Minibinder variants against a VRR-NUC domain-containing protein

The target is a VRR-NUC domain-containing protein, with the sequence MKIKSYKCPQCGREYNYANASGLKLCRACGCELDSLTVYSTDDGSTASDQTAETKRENREAEEQEALFVWAEYQSAAHPELNFLYHIPNEGKRSVAYGAALRRQGMKKGVPDLCLPVARGKYHGLYIEMKAGRNKPTVDQQWWLEALERQGFRAVWCSGWERAKEEISEYLKL

The starting minibinder has the sequence QNANLTPEERLILRLAKLARENPKKSAKEIVKLFKSAKFQARVFKAARFSPEEAEEGIRLIMEAKRQ

Predicted structure:
């Protein structure tokens, strides 16, 4: 079934599918628009693409949040986990704010997580978080490889449990 | 006292206790507190979860958020 219209979840303003195509923010209140199931008729392919991207981003964020619950719970037994931190390269931003962050040195593709704890031959651990079947982008893969060349362990993980395993193995080196 | 309870049941009991201890907070405010990693870990410690039970608790919370 195709979605014919959208409704802003914040303010309730309705959009038909033709004038909601390509919109990411509500023109009335500025909230992020999600696809809503309201009618069944014509295509909503642009809205479907936006919804799928939002769901992937939400799942990755959920996996990352779960990892930090684990890290917080285990930090009493493994104090090194207090050094695990998020490199905030993602999120909703105005064009102006995004440009400001880039002027301040934010770089595309840098891994999501860093554990700046040396182990074995490695100076630290970087992790790119993924969910489901998602793979690193070209920029993300470049960063993982570049960080390995600089003496870091740099991996990508699908799901928080794989990341937990990588961190646990790393801390044993 | 609650050694036979599943991790989910122990989590529910902890949430009920938090609601009783905070009678002026709405259910929405209690759920909001539970979003923080530090708060979730504190709840698992108060419920005396093993490491494996805490991992299952994390999975349960993730599943609940998706519904």

All structures and outcomes here are model predictions, and none has been checked by experiment.

The first variant changes A to R at position 64, in the binder's helix 4, where the alanine makes no lasting contact with the target. With this mutation applied, binding is presumably much reduced. The model cannot place the variant reliably. Contacts do not explain this, though a long, charged side chain may disturb the binder's own fold.

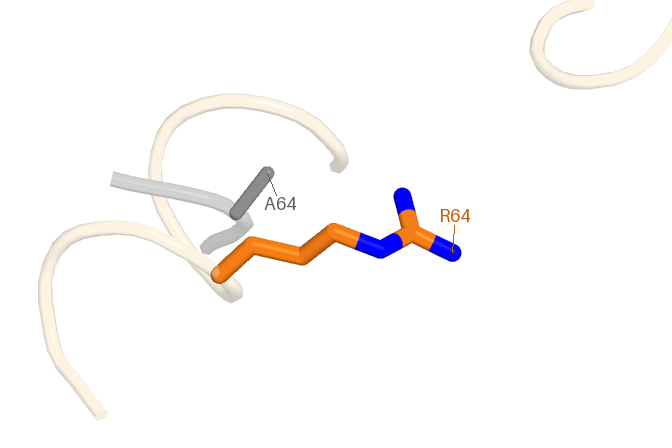
A to R at position 64, with the old side chain gray and the new one orange; target residues, blue in the close-ups, are too distant to appear. Each close-up shows one of several predicted models, with close polar atoms joined by dashes; the description keeps to bonds found in a majority of the models.

The next variant changes M to N at position 62 and R to H at position 66, both in helix 4. The methionine rests against target E63, A66 and W160, and the arginine forms a salt bridge with target E63. The likely effect is that binding gets far weaker. No dependable pose emerges. Asparagine offers less nonpolar surface and histidine is mostly uncharged, so either could be responsible.

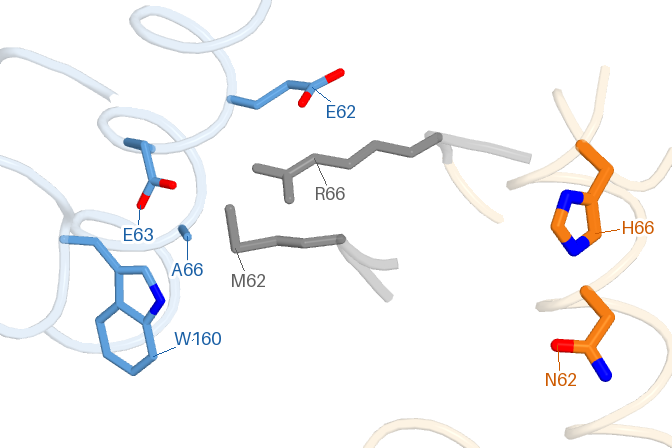
M to N at position 62 and R to H at position 66, with target E62, E63, A66 and W160.

Another pairs F to Y at position 49, in a loop, with P to D at position 51, early in helix 4. Binder F49 has a backbone hydrogen bond to target Y73, while P51 only grazes target Y73 and Q74. Judged against the best design so far, still the starting one, the pair confers greatly diminished predicted binding. Its placement is uncertain. The added polarity or the loss of the rigid proline may unsettle this turn.

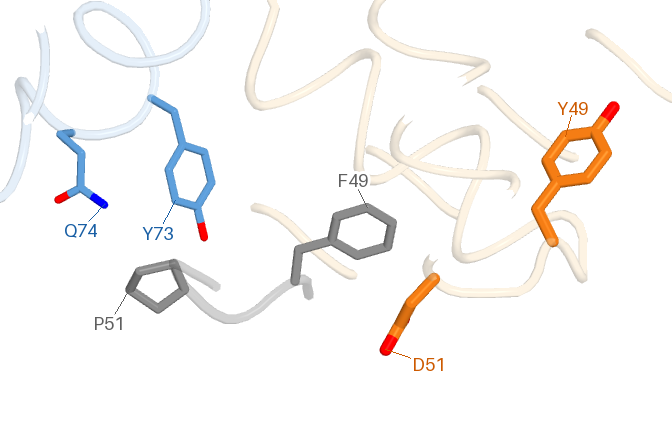
F to Y at position 49 and P to D at position 51, with target Y73 and Q74.

In helix 3, the change is A to R at position 41, where the alanine lies against target E72 and Y73. The modelled hold on the target becomes much looser. The model finds no convincing arrangement, probably because arginine is too large for a spot so close to the target's helix.

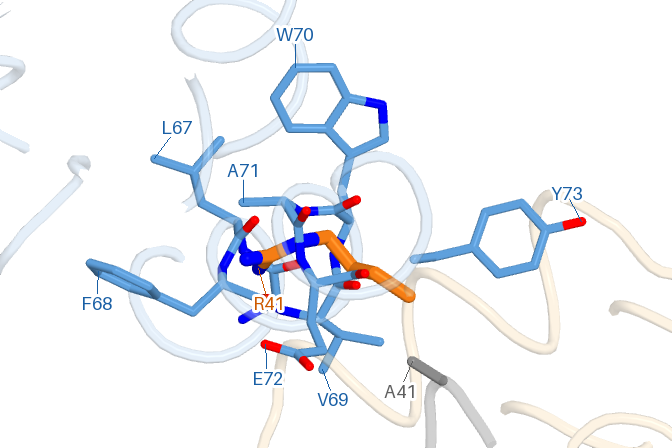
A to R at position 41, with the target stretch from A66 to Y73.

Two helix 4 mutations follow, E to M at position 55 and I to V at position 58. The glutamate touches target W160 and forms a salt bridge with K164, and the isoleucine nestles among target A66, V69, W70 and W160. Per the model, binding moves sharply downward. No trustworthy pose remains. Losing the charge pair, underfilling the hydrophobic patch, or both could account for it.

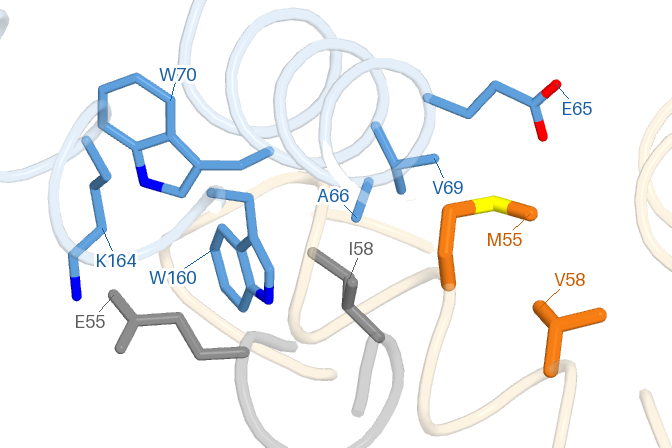
E to M at position 55 and I to V at position 58, with target A66, V69, W70, W160 and K164.

The next pair is S to N at position 50, in the loop, and A to N at position 54, in helix 4. The serine brushes target Y73, and the alanine sits against the same ring. If we introduce both, we can expect much looser binding. The model cannot settle on a complex. A larger, polar residue at 54 may crowd the tyrosine, although neither mutation is tested alone.

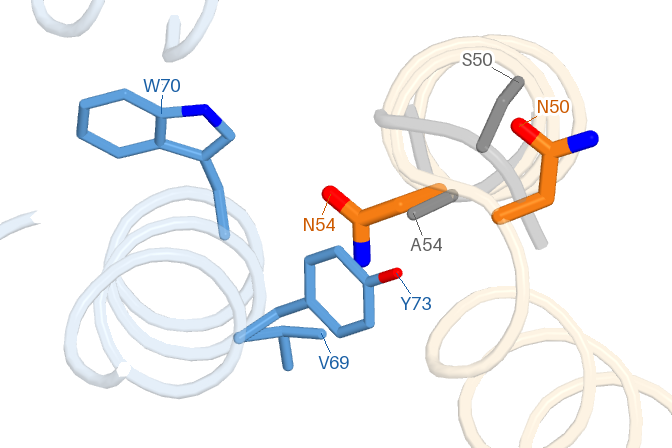
S to N at position 50 and A to N at position 54, with target V69, W70 and Y73.

Binder A37, in helix 3, touches target F68 and V69. With A to M at position 37 applied, binding is presumably much reduced. The pose is again unreliable. Methionine suits nonpolar neighbors chemically, so its size is the likelier problem.

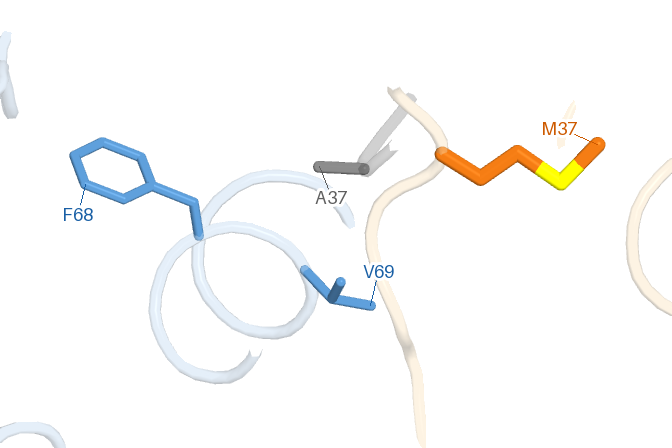
A to M at position 37, with target F68 and V69.

Next come K to R at position 45, in helix 3, and E to D at position 55. The lysine leans on target Y73, and the glutamate contacts target W160 and K164, the latter through a salt bridge. The likely effect is that binding gets stronger, and this becomes the best design so far. Binder R45 stays on Y73 and adds a hydrogen bond to the backbone of target E72, while D55 retains the W160 contact and the salt bridge. Both charges are preserved, and arginine's broad hydrogen-bonding head may help, but the credit cannot be divided.

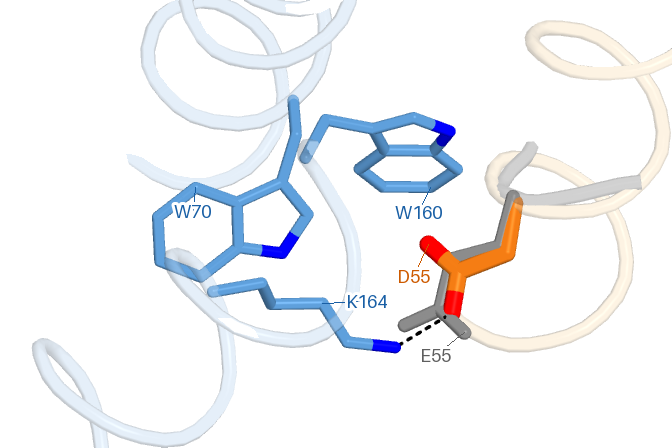
E to D at position 55, with target W70, W160 and K164.

On this background, a variant combines A to E at position 37 with F to L at position 44, both in helix 3. Here the alanine touches target V69 and the phenylalanine target Y73. Judged against the best design so far, the pair confers greatly diminished predicted binding. No reliable pose is found. Glutamate, like methionine, may be too large at 37, and leucine gives up an aromatic contact.

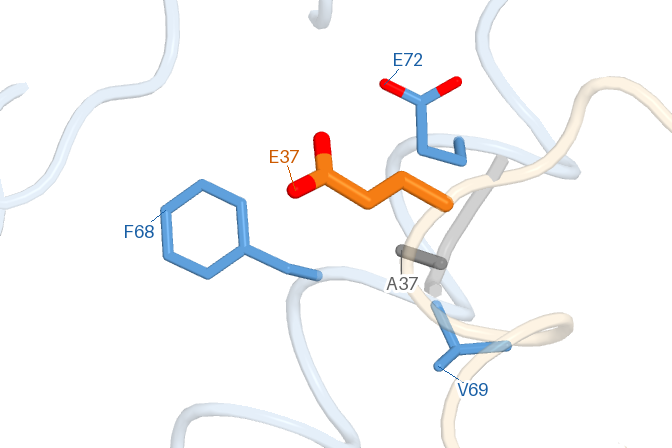
A to E at position 37, with target F68, V69 and E72.

In the loop, the change is F to L at position 49, whose backbone hydrogen-bonds to target Y73. The computed hold on the target becomes tighter, and the mutation is carried forward. The hydrogen bond persists, and binder R59 now lies near the similarly charged target K164. Neither observation explains the gain.

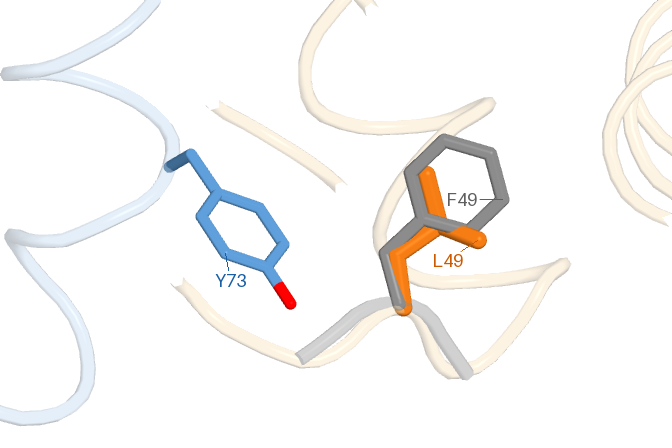
F to L at position 49, with target Y73.

The following mutation is Q to Y at position 40, where the helix 3 glutamine rests on target V69. Per the model, binding moves neither up nor down to any clear degree, so it is not kept. Tyrosine touches the same valine, suggesting that there is room for a ring but little to gain from it.

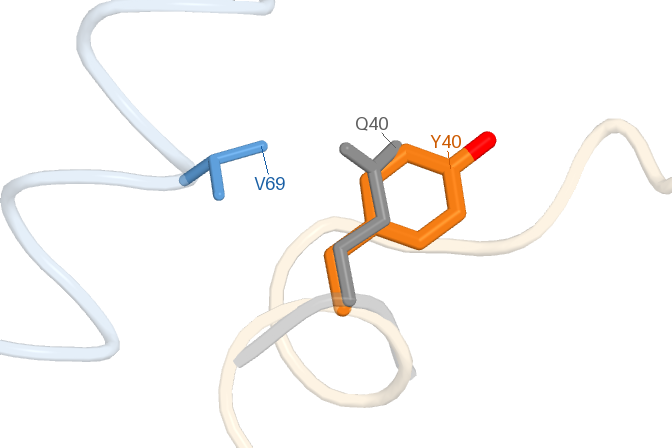
Q to Y at position 40, with target V69.

Binder K28, in helix 2, has no persistent target contact. If we introduce K to E at position 28, we can expect much looser binding. The glutamate makes no steady contact either, leaving the drop unexplained by the interface. The charge reversal might affect the binder's fold or its attraction to the target's acidic patch.

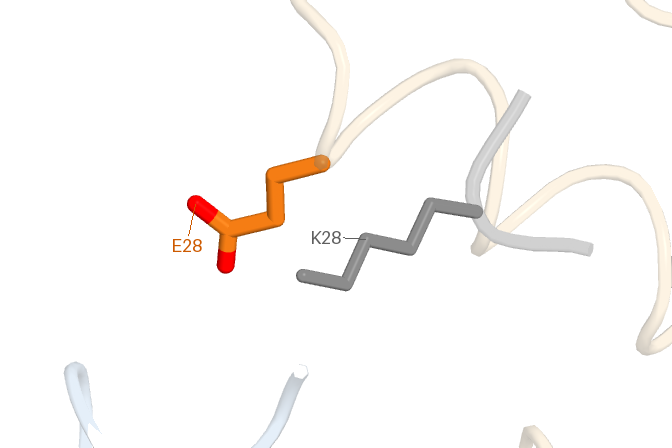
K to E at position 28, with no target residue near enough to draw.

Another variant joins Q to Y at position 40 with L to F at position 49. The old residues contact target V69 and, through the backbone, Y73. With both applied, binding is presumably about maintained, and the best design so far stands. Those contacts survive, binder K38 gains a salt bridge with target E72, and binder M62 loses touch with target W160. These shifts may offset each other, and leucine's advantage at 49 seems to depend on context.

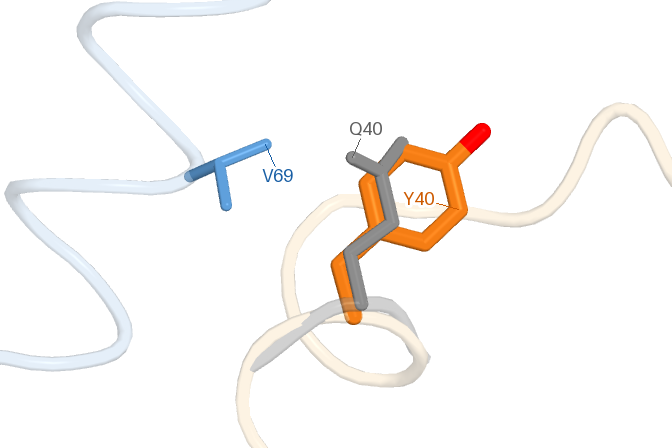
Q to Y at position 40, with target V69.

Next is A to V at position 41, where the alanine meets target E72 and Y73. The likely effect is that binding gets weaker. Valine reaches the same residues, but binder A37 loses target F68 and binder R45 loses its hydrogen bond to target E72. As the arginine variant also suggests, extra bulk here seems to push helix 3 away.

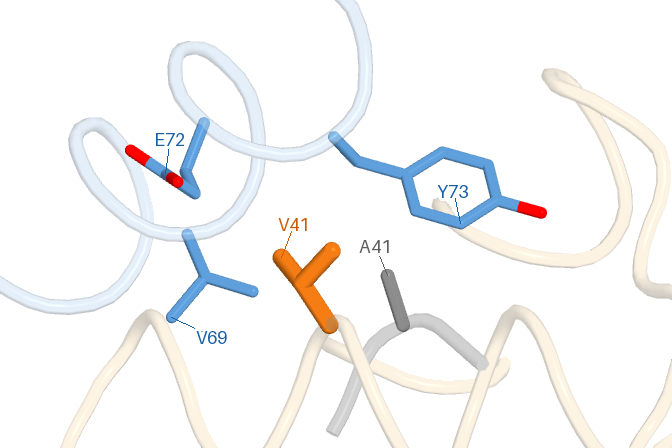
A to V at position 41, with target V69, E72 and Y73.

In helix 1, I to V at position 12 alters a residue with no regular target contact. Judged against the best design so far, it confers greatly diminished predicted binding. Valine has no such contact either, yet the binder's pose shifts. The smaller side chain may loosen the internal packing that positions the helices.

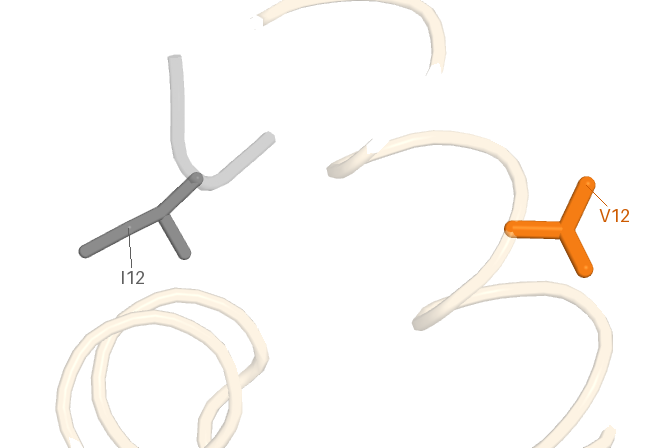
I to V at position 12, with no target residue near enough to draw.

The next change is S to F at position 26, in helix 2, together with Q to Y at position 40. The serine has no stable target contact, and the glutamine touches target V69. The modelled hold becomes tighter, and both mutations are kept. The pose shifts, with binder Y40 still on V69, A37 gaining target E72 and M62 leaving target W160. Since the tyrosine alone is neutral, F26 or the combination probably matters, and indirectly, because F26 makes no steady contact.

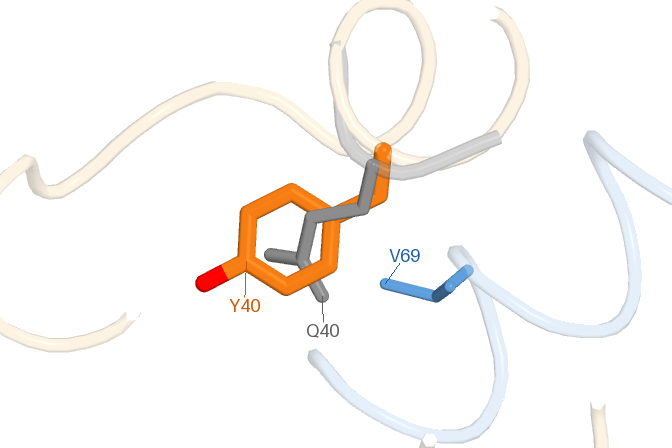
Q to Y at position 40, with target V69.

Binder M62 now lies against target E62, E63 and A66. Per the model, binding after M to I at position 62 stays roughly level, and methionine is retained. Isoleucine touches target A66 and W160, binder R66 gains a hydrogen bond to the backbone of target R59, and binder R59 no longer sits close to target K164. Either nonpolar side chain appears to serve.

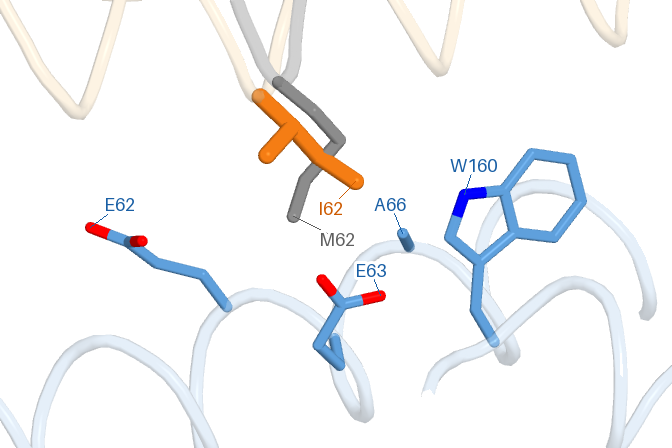
M to I at position 62, with target E62, E63, A66 and W160.

Two lysines change next, K to I at position 38 in helix 3 and K to Y at position 65 in helix 4. Binder K38 lies along target E72 and forms a salt bridge with it, while binder K65 touches target E62 and forms one with target E65. If we introduce both mutations, we can expect much looser binding. The new residues still touch E72 and E62, but the salt bridges are gone, suggesting that this acidic surface needs positive charge at one or both positions.

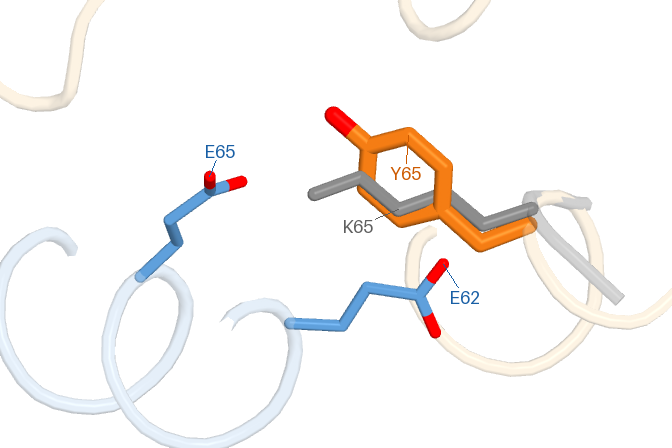
K to Y at position 65, with target E62 and E65.

In the loop before helix 3, K to P at position 35 replaces a lysine with no lasting target contact. With this mutation applied, binding is presumably enhanced, and it is kept. Proline has no lasting contact either, so the interface offers no explanation, though it may stiffen the loop.

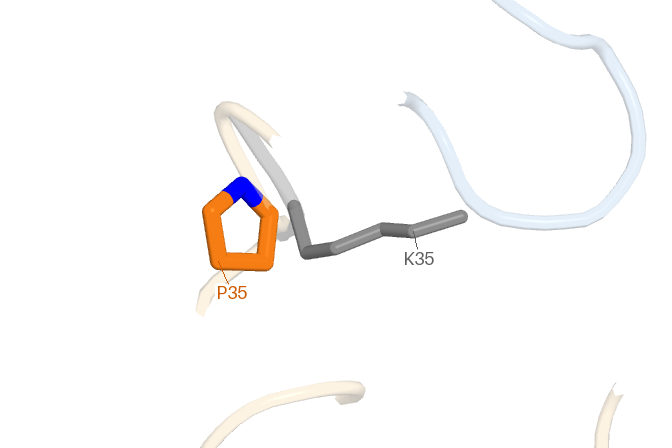
K to P at position 35, with no target residue near enough to draw.

This last variant is the best overall and is predicted to bind far better than the start, with a confidently modelled interface. It carries F26, P35, Y40, R45, L49 and D55, and its sequence is QNANLTPEERLILRLAKLARENPKKFAKEIVKLFPSAKFYARVFRAARLSPEEADEGIRLIMEAKRQ

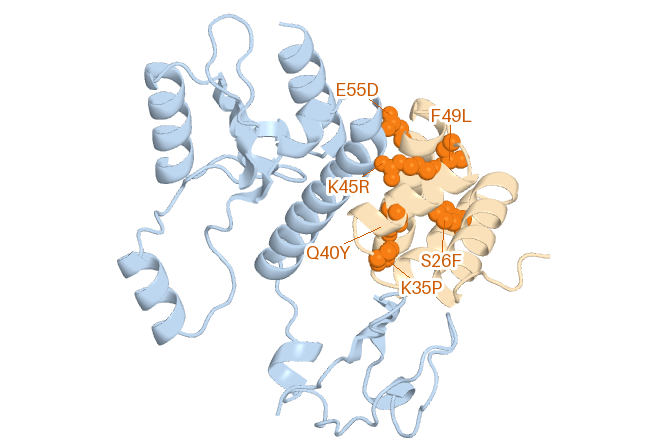
The final complex, with the target pale blue, the binder pale orange and the side chains that differ from the start as orange spheres.

The predictions favor a binder whose helices 3 and 4 cover target A66, F68, V69, W70, Y73 and W160, with binder P7 and L11 also touching target C29. Alanine suits binder positions 37 and 41, and probably 54. The best designs keep nonpolar F44, I58 and M62, though isoleucine also serves at 62, and position 40 accepts glutamine or tyrosine. Binder R45 and the backbone of L49 supply hydrogen bonds around target E72 and Y73.

Around this center, the predictions favor complementary charges: binder K38, R59, K65 and R66 pair with target E72, E161, E65 and E62 respectively, and binder D55 with target K164. They argue against enlarging the close-fitting alanines or removing these charges, although the charge evidence comes from paired mutations. Positions away from the target also need care, as valine at 12, glutamate at 28 and arginine at 64 each sharply reduce predicted binding.